# Fitting a minibinder to a bacterial MmcQ-like protein

The starting design is a helical, 93-residue minibinder that sits across strands and loops of its target, a bacterial MmcQ-like protein. Every structure and binding effect here is computed, and none is measured.

Target: MLQQEIEDYLDLFPEAESGYPFGPEARVYKVLGKMFALLAIHRGELSMTVKGTPADNELLVSQFKGIIPGYHMNKQHWVTVSLESDVNDGMIRDLAAQSYKLVVSTLPKAQQKRLQLLGA

Starting binder: SEKAKKKVMKKVMKILEKVKGKVLSEKDMEELAEKIAEALSALGVSVKKAKKVVLDVIRELKAAGANIAVYMAIYIQGLLDTNDYEDMTPNSQ

Folding the sequences together gives this model.
């Protein structure tokens, strides 16, 4: 998956904002101040780090060479997905969407409802 | 509290700025972990447990040749955004 393609997809989530709050190495995607994805180079490969349930994350890591426990993140709640390995584009998009949904679920209920009305 | 988390994150960023671009010795990594753990204690975590976890992350980053300041900041922001620091409370395993 190309960098432009994943960046365009992440930008489509309601109220998604991105930047480089910690410098140029990692592009951080946030929804209402909460991190839901980041893009960085890991071992020479463009990679996306996203939140998932511990159960889903354990299965993903066991099934894909291109998925490892969250690199430099909580290893139970985050995975790092290589965009240049054995994970297809559809799955990369699905993992990003699942992370956005999980992070939104931690927001106050009024904010969750507002995001649903905007297409979340 | 979101106000407390913002204050903790600002303090962590100041700590990490001081090590930006430096090659850290084992002693430097232990001191860095202690300072970050002390900042996190405002959220009710045990300094001893937080230091152990943070030091393990710092060592992993150094072994990988990663930018410690950048990736430690990402790690701490992720903990705060999703409350992933419960493992650092006095009653955690």
């Amino acid at each position: 998956m190309l960098q432009q393609e994943i960046e365009d997809y992440l930008d489509l989530f309601p109220e998604a904002e991105s930047g480089y709050p910690f410098g140029p190495e990692a592009r951080v995607y946030k929804v209402l101040g909460k991190m839901f994805a980041l893009l960085a180079i890991h071992r020479g490969e463009l990679s996306m780090t996203v939140k998932g349930t511990p159960a889903d994350n354990e299965l993903l890591v066991s099934q894909f060479k291109g998925i490892i426990p969250g690199y430099h993140m909580n290893k139970q709640h985050w995975v790092t997905v290589s965009l240049e390995s054995d994970v297809n584009d559809g799955m990369i998009r699905d993992l990003a969407a699942q992370s956005y949904k999980l992070v939104v679920s931690t927001l106050p209920k009024a904010q969750q409802k507002r995001l649903q009305l905007l297409g979340a | 509290s979101e106000k407390a988390k913002k204050k903790v994150m600002k303090k962590v960023m100041k700590i990490l700025e001081k090590v930006k671009g430096k090659v850290l010795s084992e002693k430097d990594m232990e001191e860095l972990a202690e300072k970050i753990a002390e900042a996190l204690s405002a959220l009710g975590v045990s300094v001893k447990k937080a230091k152990k976890v943070v030091l393990d992350v710092i060592r992993e980053l150094k072994a990988a040749g990663a930018n410690i300041a950048v990736y430690m900041a990402i790690y701490i922001q992720g903990l705060l955004d999703t409350n992933d620091y419960e493992d650092m409370t006095p009653n955690s395993q």

The binder's helix 4 supplies most of the interface. Its V70, A73, I74 and Q77 gather around the target's F22, joined by M9 and M13 from helix 1. Helices 3 and 4 also meet the target loop running from Y71 to K75. Both chains have a Y71, so watch which is meant.

Each trial mutates the parent sequence, the best binder so far. Mutations carry forward only when they improve on it.

## Trial 1: M13E and A73V

Q: The binder's M13 and A73 both rest against target F22. If we swap in M13E and A73V, does the binder hold on any differently?

A: Yes, it is predicted to hold far less well, and no reliable pose emerges. Charge or extra bulk beside the aromatic ring could be responsible.

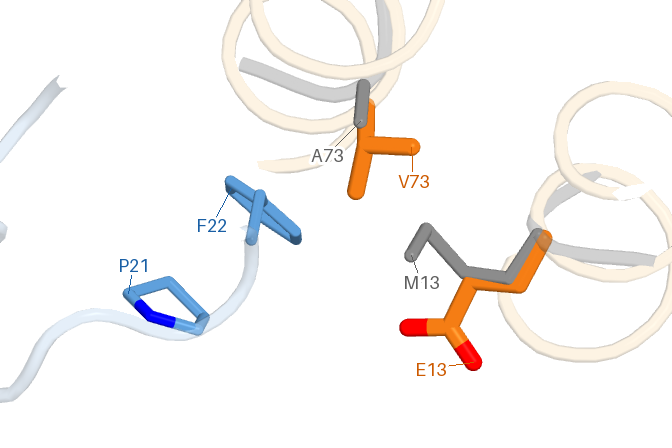
A73V and M13E near target P21 and F22, with old side chains gray, new ones orange and target residues blue. In every panel, a dashed line is a polar contact in that particular model; the text goes by what most predictions agree on, which may be fewer bonds.

## Trial 2: D84H

Q: Binder D84, in helix 5, forms a salt bridge with target K51 and touches N74 and H77. Is D84H likely to strengthen binding?

A: No, it is predicted to be about neutral, so the parent sequence stays. The histidine hydrogen-bonds to target H77, perhaps offsetting the loss of the salt bridge and of binder T82's contact with target K51.

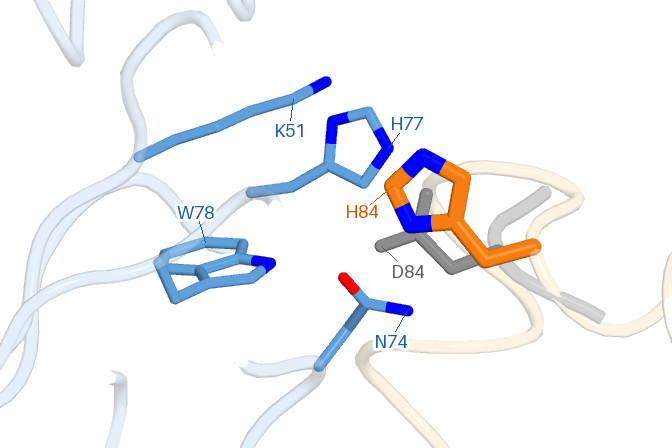
D84H with target K51, N74, H77 and W78.

## Trial 3: N67D and D81P

Q: Binder loop residue N67 hydrogen-bonds to target E25, while D81 in helix 4 touches target K34 and hydrogen-bonds to M35's backbone. True or false: with N67D and D81P, the binder no longer binds as well.

A: True, predicted binding is much weaker, with no dependable pose. Aspartate may repel target E25, and proline may disrupt the helix.

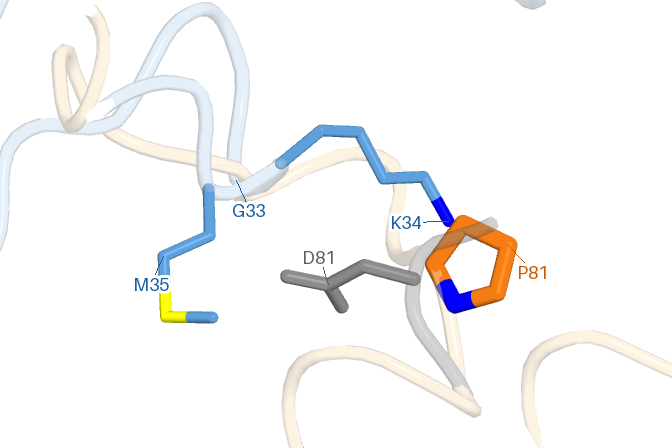
D81P laid onto the earlier pose, beside target G33, K34 and M35.

## Trial 4: E60N and I74Q

Q: Binder E60, in helix 3, forms a salt bridge with target K75, and binder I74 lies against target F22 and L38. Do E60N and I74Q change the binder's hold?

A: Yes, its predicted hold drops sharply, and its placement becomes uncertain. Either removing the charge or putting an amide on a hydrophobic patch could explain this.

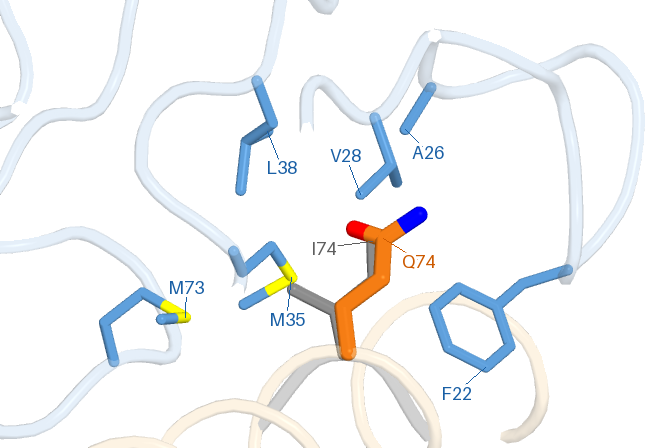
I74Q laid onto the earlier pose, near target F22, M35 and L38.

## Trial 5: Y71N

Q: The binder's Y71, in helix 4, leans on target H72. Is Y71N likely to strengthen binding?

A: No, it is predicted to weaken it. No trustworthy pose emerges, but asparagine is probably too small and polar to replace the ring's packing.

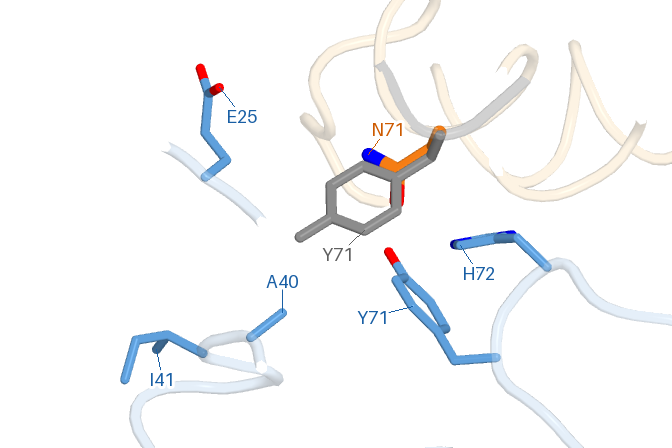
Binder Y71N near target E25, A40, Y71 and H72.

## Trial 6: E60L

Q: Binder E60 pairs with the positive charge of target K75. True or false: with E60L alone, the binder no longer matches the parent sequence.

A: True, it is predicted to bind far less well and cannot be placed reliably. Leucine offers neither charge nor side-chain hydrogen bonds, which suggests that this spot needs glutamate's polar chemistry.

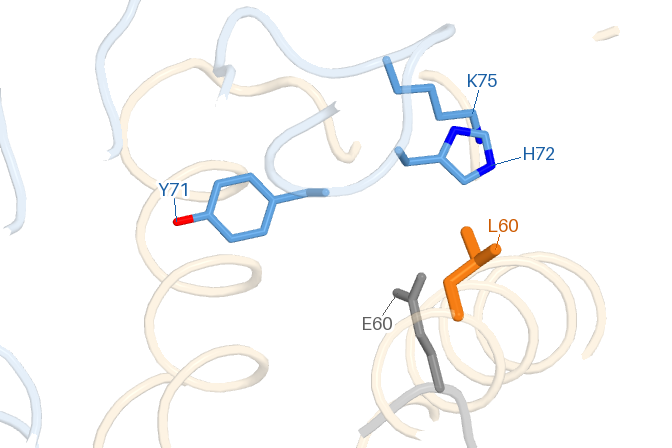
E60L beside target Y71, H72 and K75.

## Trial 7: A66M, I74Y and D84H

Q: Binder loop residue A66 grazes target Y71, I74 meets target F22 and L38, and D84 pairs with target K51. If we swap in A66M, I74Y and D84H, does the hold change?

A: Yes, the computed hold is far weaker, with no settled pose. D84H was neutral alone, so suspicion falls on crowding by the methionine or tyrosine.

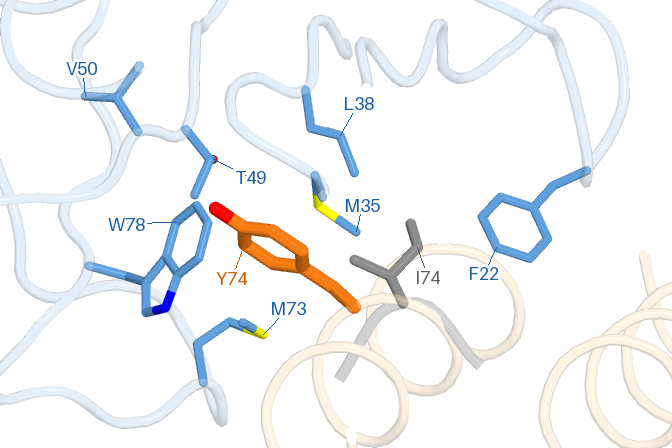
I74Y among target F22, M35, L38, M73 and W78.

## Trial 8: L61I and I74K

Q: Binder L61, in helix 3, just brushes target H72, while I74 sits on target F22 and L38. Are L61I and I74K likely to strengthen binding?

A: No, they are predicted to weaken it greatly, leaving the pose uncertain. Burying lysine's charge is a plausible cause, though this pair cannot separate the two mutations.

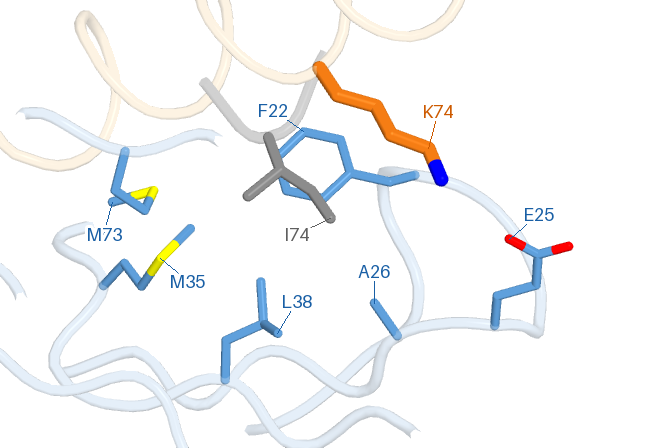
I74K near target F22, M35, L38 and M73.

## Trial 9: L61I

Q: Binder L61 makes only glancing contact with target H72. True or false: with L61I alone, the binder no longer binds as well.

A: False, predicted binding is far better, and L61I enters the parent sequence. Isoleucine packs against target H72. Binder E60 gains hydrogen bonds to that histidine's side chain and backbone, while binder Y75 loses touch with it. Isoleucine's branching may seat helix 3 better against the loop. The result also points to I74K as the problem in trial 8.

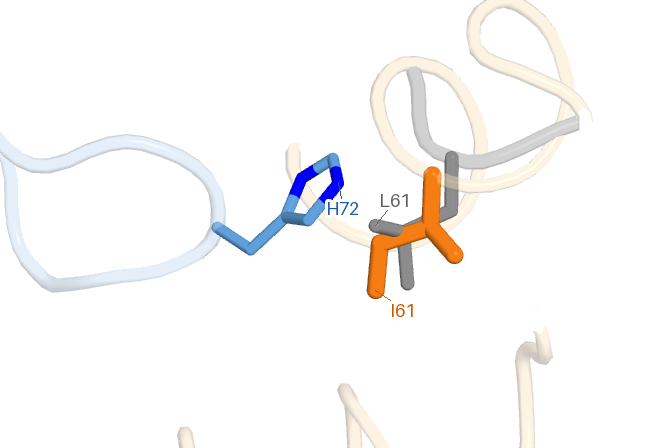
L61I beside target H72.

## Trial 10: D81W

Q: Binder D81 touches target K34, bonds to it through the backbone, and hydrogen-bonds to the backbone of target M35. Does D81W change the binder's hold?

A: Yes, the modelled hold is much poorer, and no clear pose remains. A bulky indole probably cannot reproduce aspartate's compact hydrogen bonding at this strand.

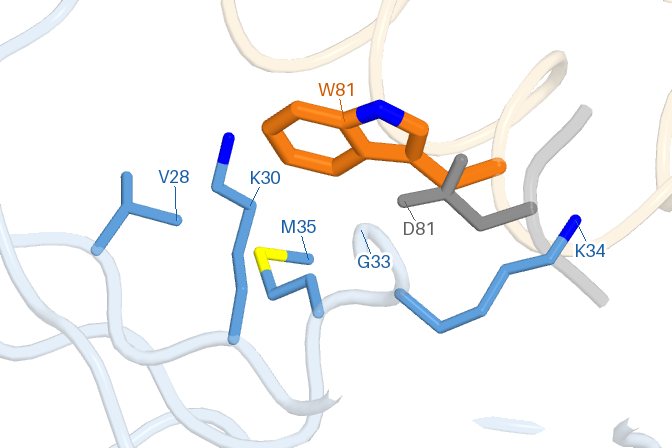
D81W near target K30, G33, K34 and M35.

## Trial 11: I61T, A66E and Y71R

Q: Binder I61 packs against target H72, A66 skims it, and binder Y71 touches target E25 and H72. Are I61T, A66E and Y71R likely to strengthen binding?

A: No, much weaker binding is predicted. The new glutamate and arginine both hydrogen-bond to target Y71, but binder T61 has no stable contact and E60 loses its bonds to target H72. That loss, along with the arginine's closeness to the target's positive K75, may outweigh the gains.

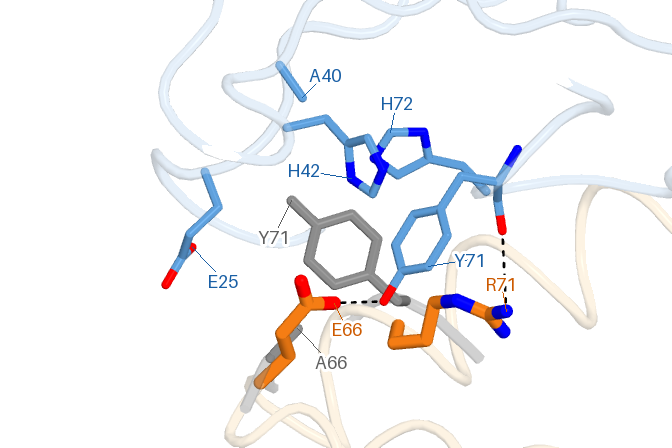
Binder Y71R and A66E near target E25, Y71 and H72.

## Trial 12: V70F and E86K

Q: Binder V70 rests on target F22 and E25, and E86 in helix 5 hydrogen-bonds to target H77. True or false: with V70F and E86K, binding falls short of the parent sequence.

A: True, the variant is predicted to bind less well. Phenylalanine additionally reaches target G23 and A26, but binder Y71 loses target E25. Lysine finds no lasting partner, and binder D87 now touches target H77. Either mutation could carry the cost.

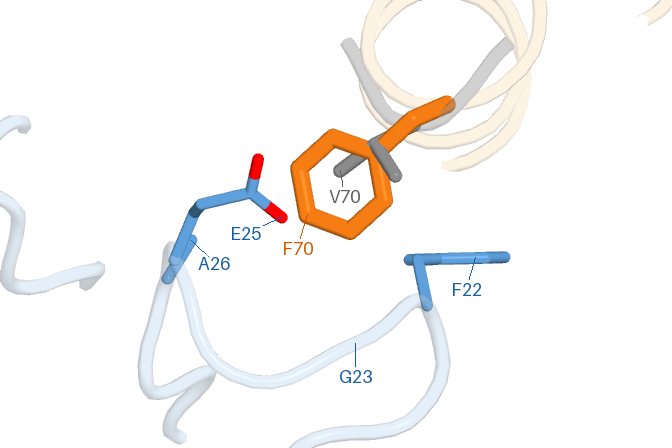
V70F with target F22, G23, E25 and A26.

## Trial 13: A64E, Y71F and T82D

Q: Binder A64, in helix 3, scarcely reaches target Y71 and H72. In helix 4, binder Y71 touches target E25 and H72, while T82 hydrogen-bonds to target K51 and touches V103. If we swap in A64E, Y71F and T82D, does the hold change?

A: Yes, the binder is predicted to hold on better, and all three join the parent sequence. E64 forms a salt bridge with target R43 and a hydrogen bond with target Y71. F71 extends its packing to target A26 and A40. D82 forms a salt bridge with target K51, although binder D84 and E2 lose theirs to target K51 and K34. Charge pairing and a better-seated ring may both help, but no mutation is isolated.

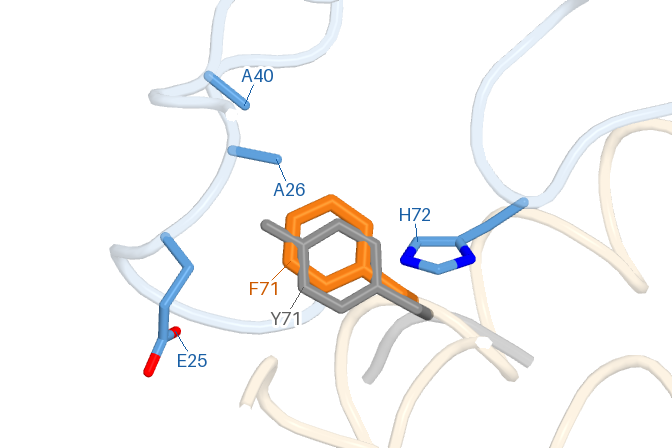
Binder Y71F with target E25, A26, A40 and H72.

## Trial 14: V70F

Q: Binder V70 now contacts target F22, G23 and E25. Is V70F alone likely to strengthen binding?

A: No, it is predicted to weaken it greatly. The ring reaches target A26, but binder N67 and F71 stop packing against target E25, and E60 loses its bond to target H72's backbone. As may have happened in trial 12, the extra bulk seems to displace its neighbors.

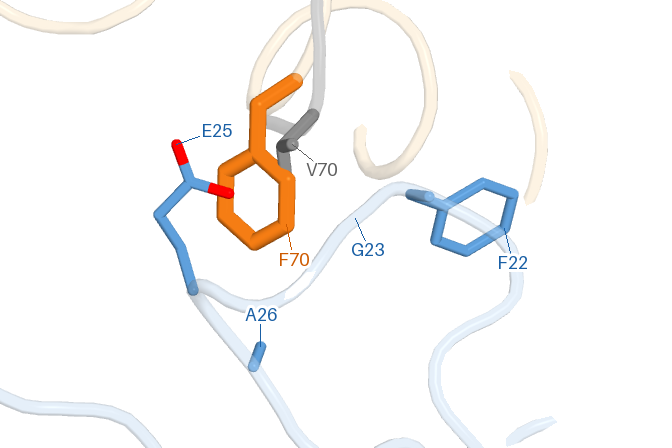
V70F beside target F22, G23, E25 and A26.

## Trial 15: M9F, N67R and Q77W

Q: Binder M9 touches target F22, N67 hydrogen-bonds to target E25, and Q77 lies against target F22 and M35. True or false: with M9F, N67R and Q77W, the binder no longer binds as well.

A: True, computed binding is far worse. F9 still touches target F22, and R67 forms a salt bridge with target E25, but W77 trades both old partners for target K30. The larger side chains may together disturb the cluster around F22.

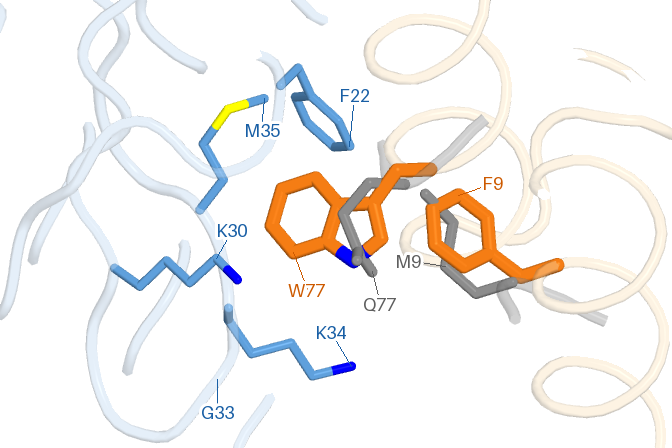
Q77W and M9F near target F22, K30 and M35.

## Trial 16: D81Y and D82V

Q: Binder D81 touches target K34 and bonds to M35's backbone, while D82 pairs with target K51. Do D81Y and D82V alter the binder's hold?

A: Yes, a large loss is predicted. Y81 makes only a backbone hydrogen bond to target K34, and V82 touches target K51 and W78 without a salt bridge. Binder E60 also loses contacts with target H72. Packing appears to be a poor substitute for these acids' polar interactions.

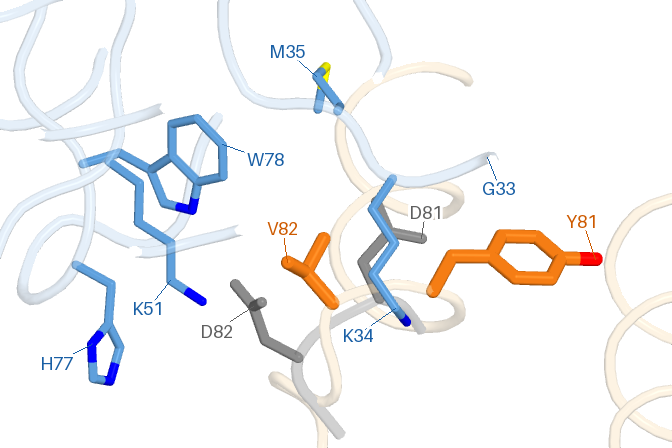
D82V and D81Y near target K34, M35, K51 and W78.

## Trial 17: E64L and F71Y

Q: Binder E64 engages target R43, Y71 and H72, and F71 lies against target E25, A26, A40 and H72. Are E64L and F71Y likely to strengthen binding?

A: No, weaker binding is expected. Leucine keeps only target Y71, the restored tyrosine keeps only target H72, and binder E60 lets go of that histidine. The lost salt bridge may matter, and the hydroxyl may fit poorly beside the target's two alanines.

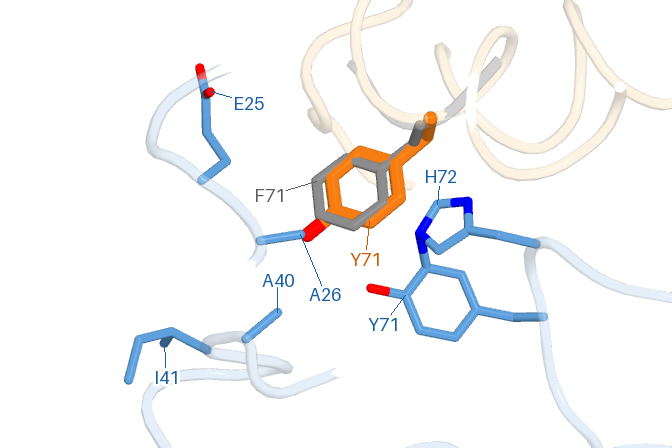
Binder F71Y near target E25, A26, A40 and H72.

## Trial 18: E64Q, I74M and D81Y

Q: Binder E64 pairs with target R43, I74 nestles among target F22, M35, L38 and M73, and D81 bonds to target M35's backbone. True or false: with E64Q, I74M and D81Y, binding falls below that of the parent sequence.

A: True, predicted binding falls far below it, and the binder shifts. Q64 lacks the salt bridge, M74 leaves target F22 and M73 for T49 and W78, and Y81 touches target K34 and T106. Binder M9, E60 and I61 lose contacts too, so the damage probably spreads across the interface.

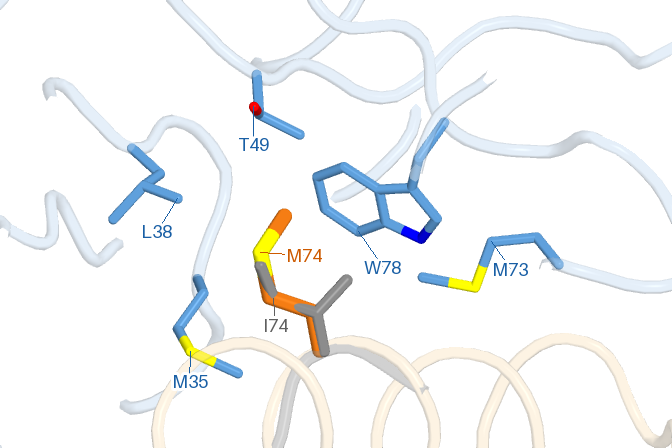
I74M with the old binder laid onto the new pose, near target M35, L38, T49 and W78.

## Trial 19: V57M and A66S

Q: Binder V57, in helix 3, and A66, in the following loop, both lightly brush target H72. If we swap in V57M and A66S, does the binder hold on any differently?

A: Yes, it is predicted to hold on better, and both mutations are kept. M57 packs against target H72 and M73, and S66 hydrogen-bonds to H72. Binder V70 loses touch with target G23, and D84 loses a hydrogen bond to target N74. Enclosing the histidine more fully probably outweighs those losses, though each mutation's share is unknown.

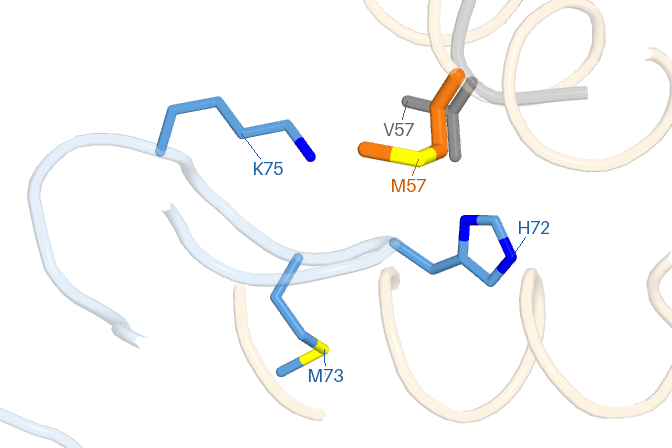
V57M with target H72, M73 and K75.

## What the target wants from a binder

The best design carries V57M, L61I, A64E, A66S, Y71F and T82D. It is predicted to bind far better than the start, with a confidently modelled interface.

Final binder: SEKAKKKVMKKVMKILEKVKGKVLSEKDMEELAEKIAEALSALGVSVKKAKKVVLDMIREIKAEGSNIAVFMAIYIQGLLDDNDYEDMTPNSQ

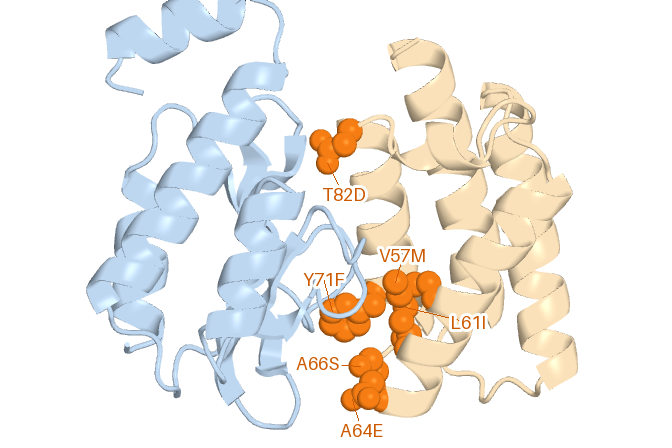
The final complex, with the target pale blue, the binder pale orange and side chains that differ from the start as orange spheres.

The predictions favor a binder that closely surrounds target H72. Isoleucine at binder position 61 and glutamate at 60 have the clearest support, from single mutations. Methionine at 57 and serine at 66 help as a pair.

Around target F22, they favor keeping the binder's M9, M13, V70, A73, I74 and Q77. Position 70 prefers valine to phenylalanine. Every variant replacing I74 fares much worse, although each also carries other mutations.

They also favor acids at binder positions 60, 64 and 82, facing target K75, R43 and K51, and phenylalanine at 71 against target A26 and A40. The gains at 64, 71 and 82 come as a group. Position 81 suits a small aspartate that can hydrogen-bond to target M35's backbone.

The predictions argue against charges in the hydrophobic cluster, large rings at binder positions 70 and 81, and new contacts gained at the expense of those around target H72.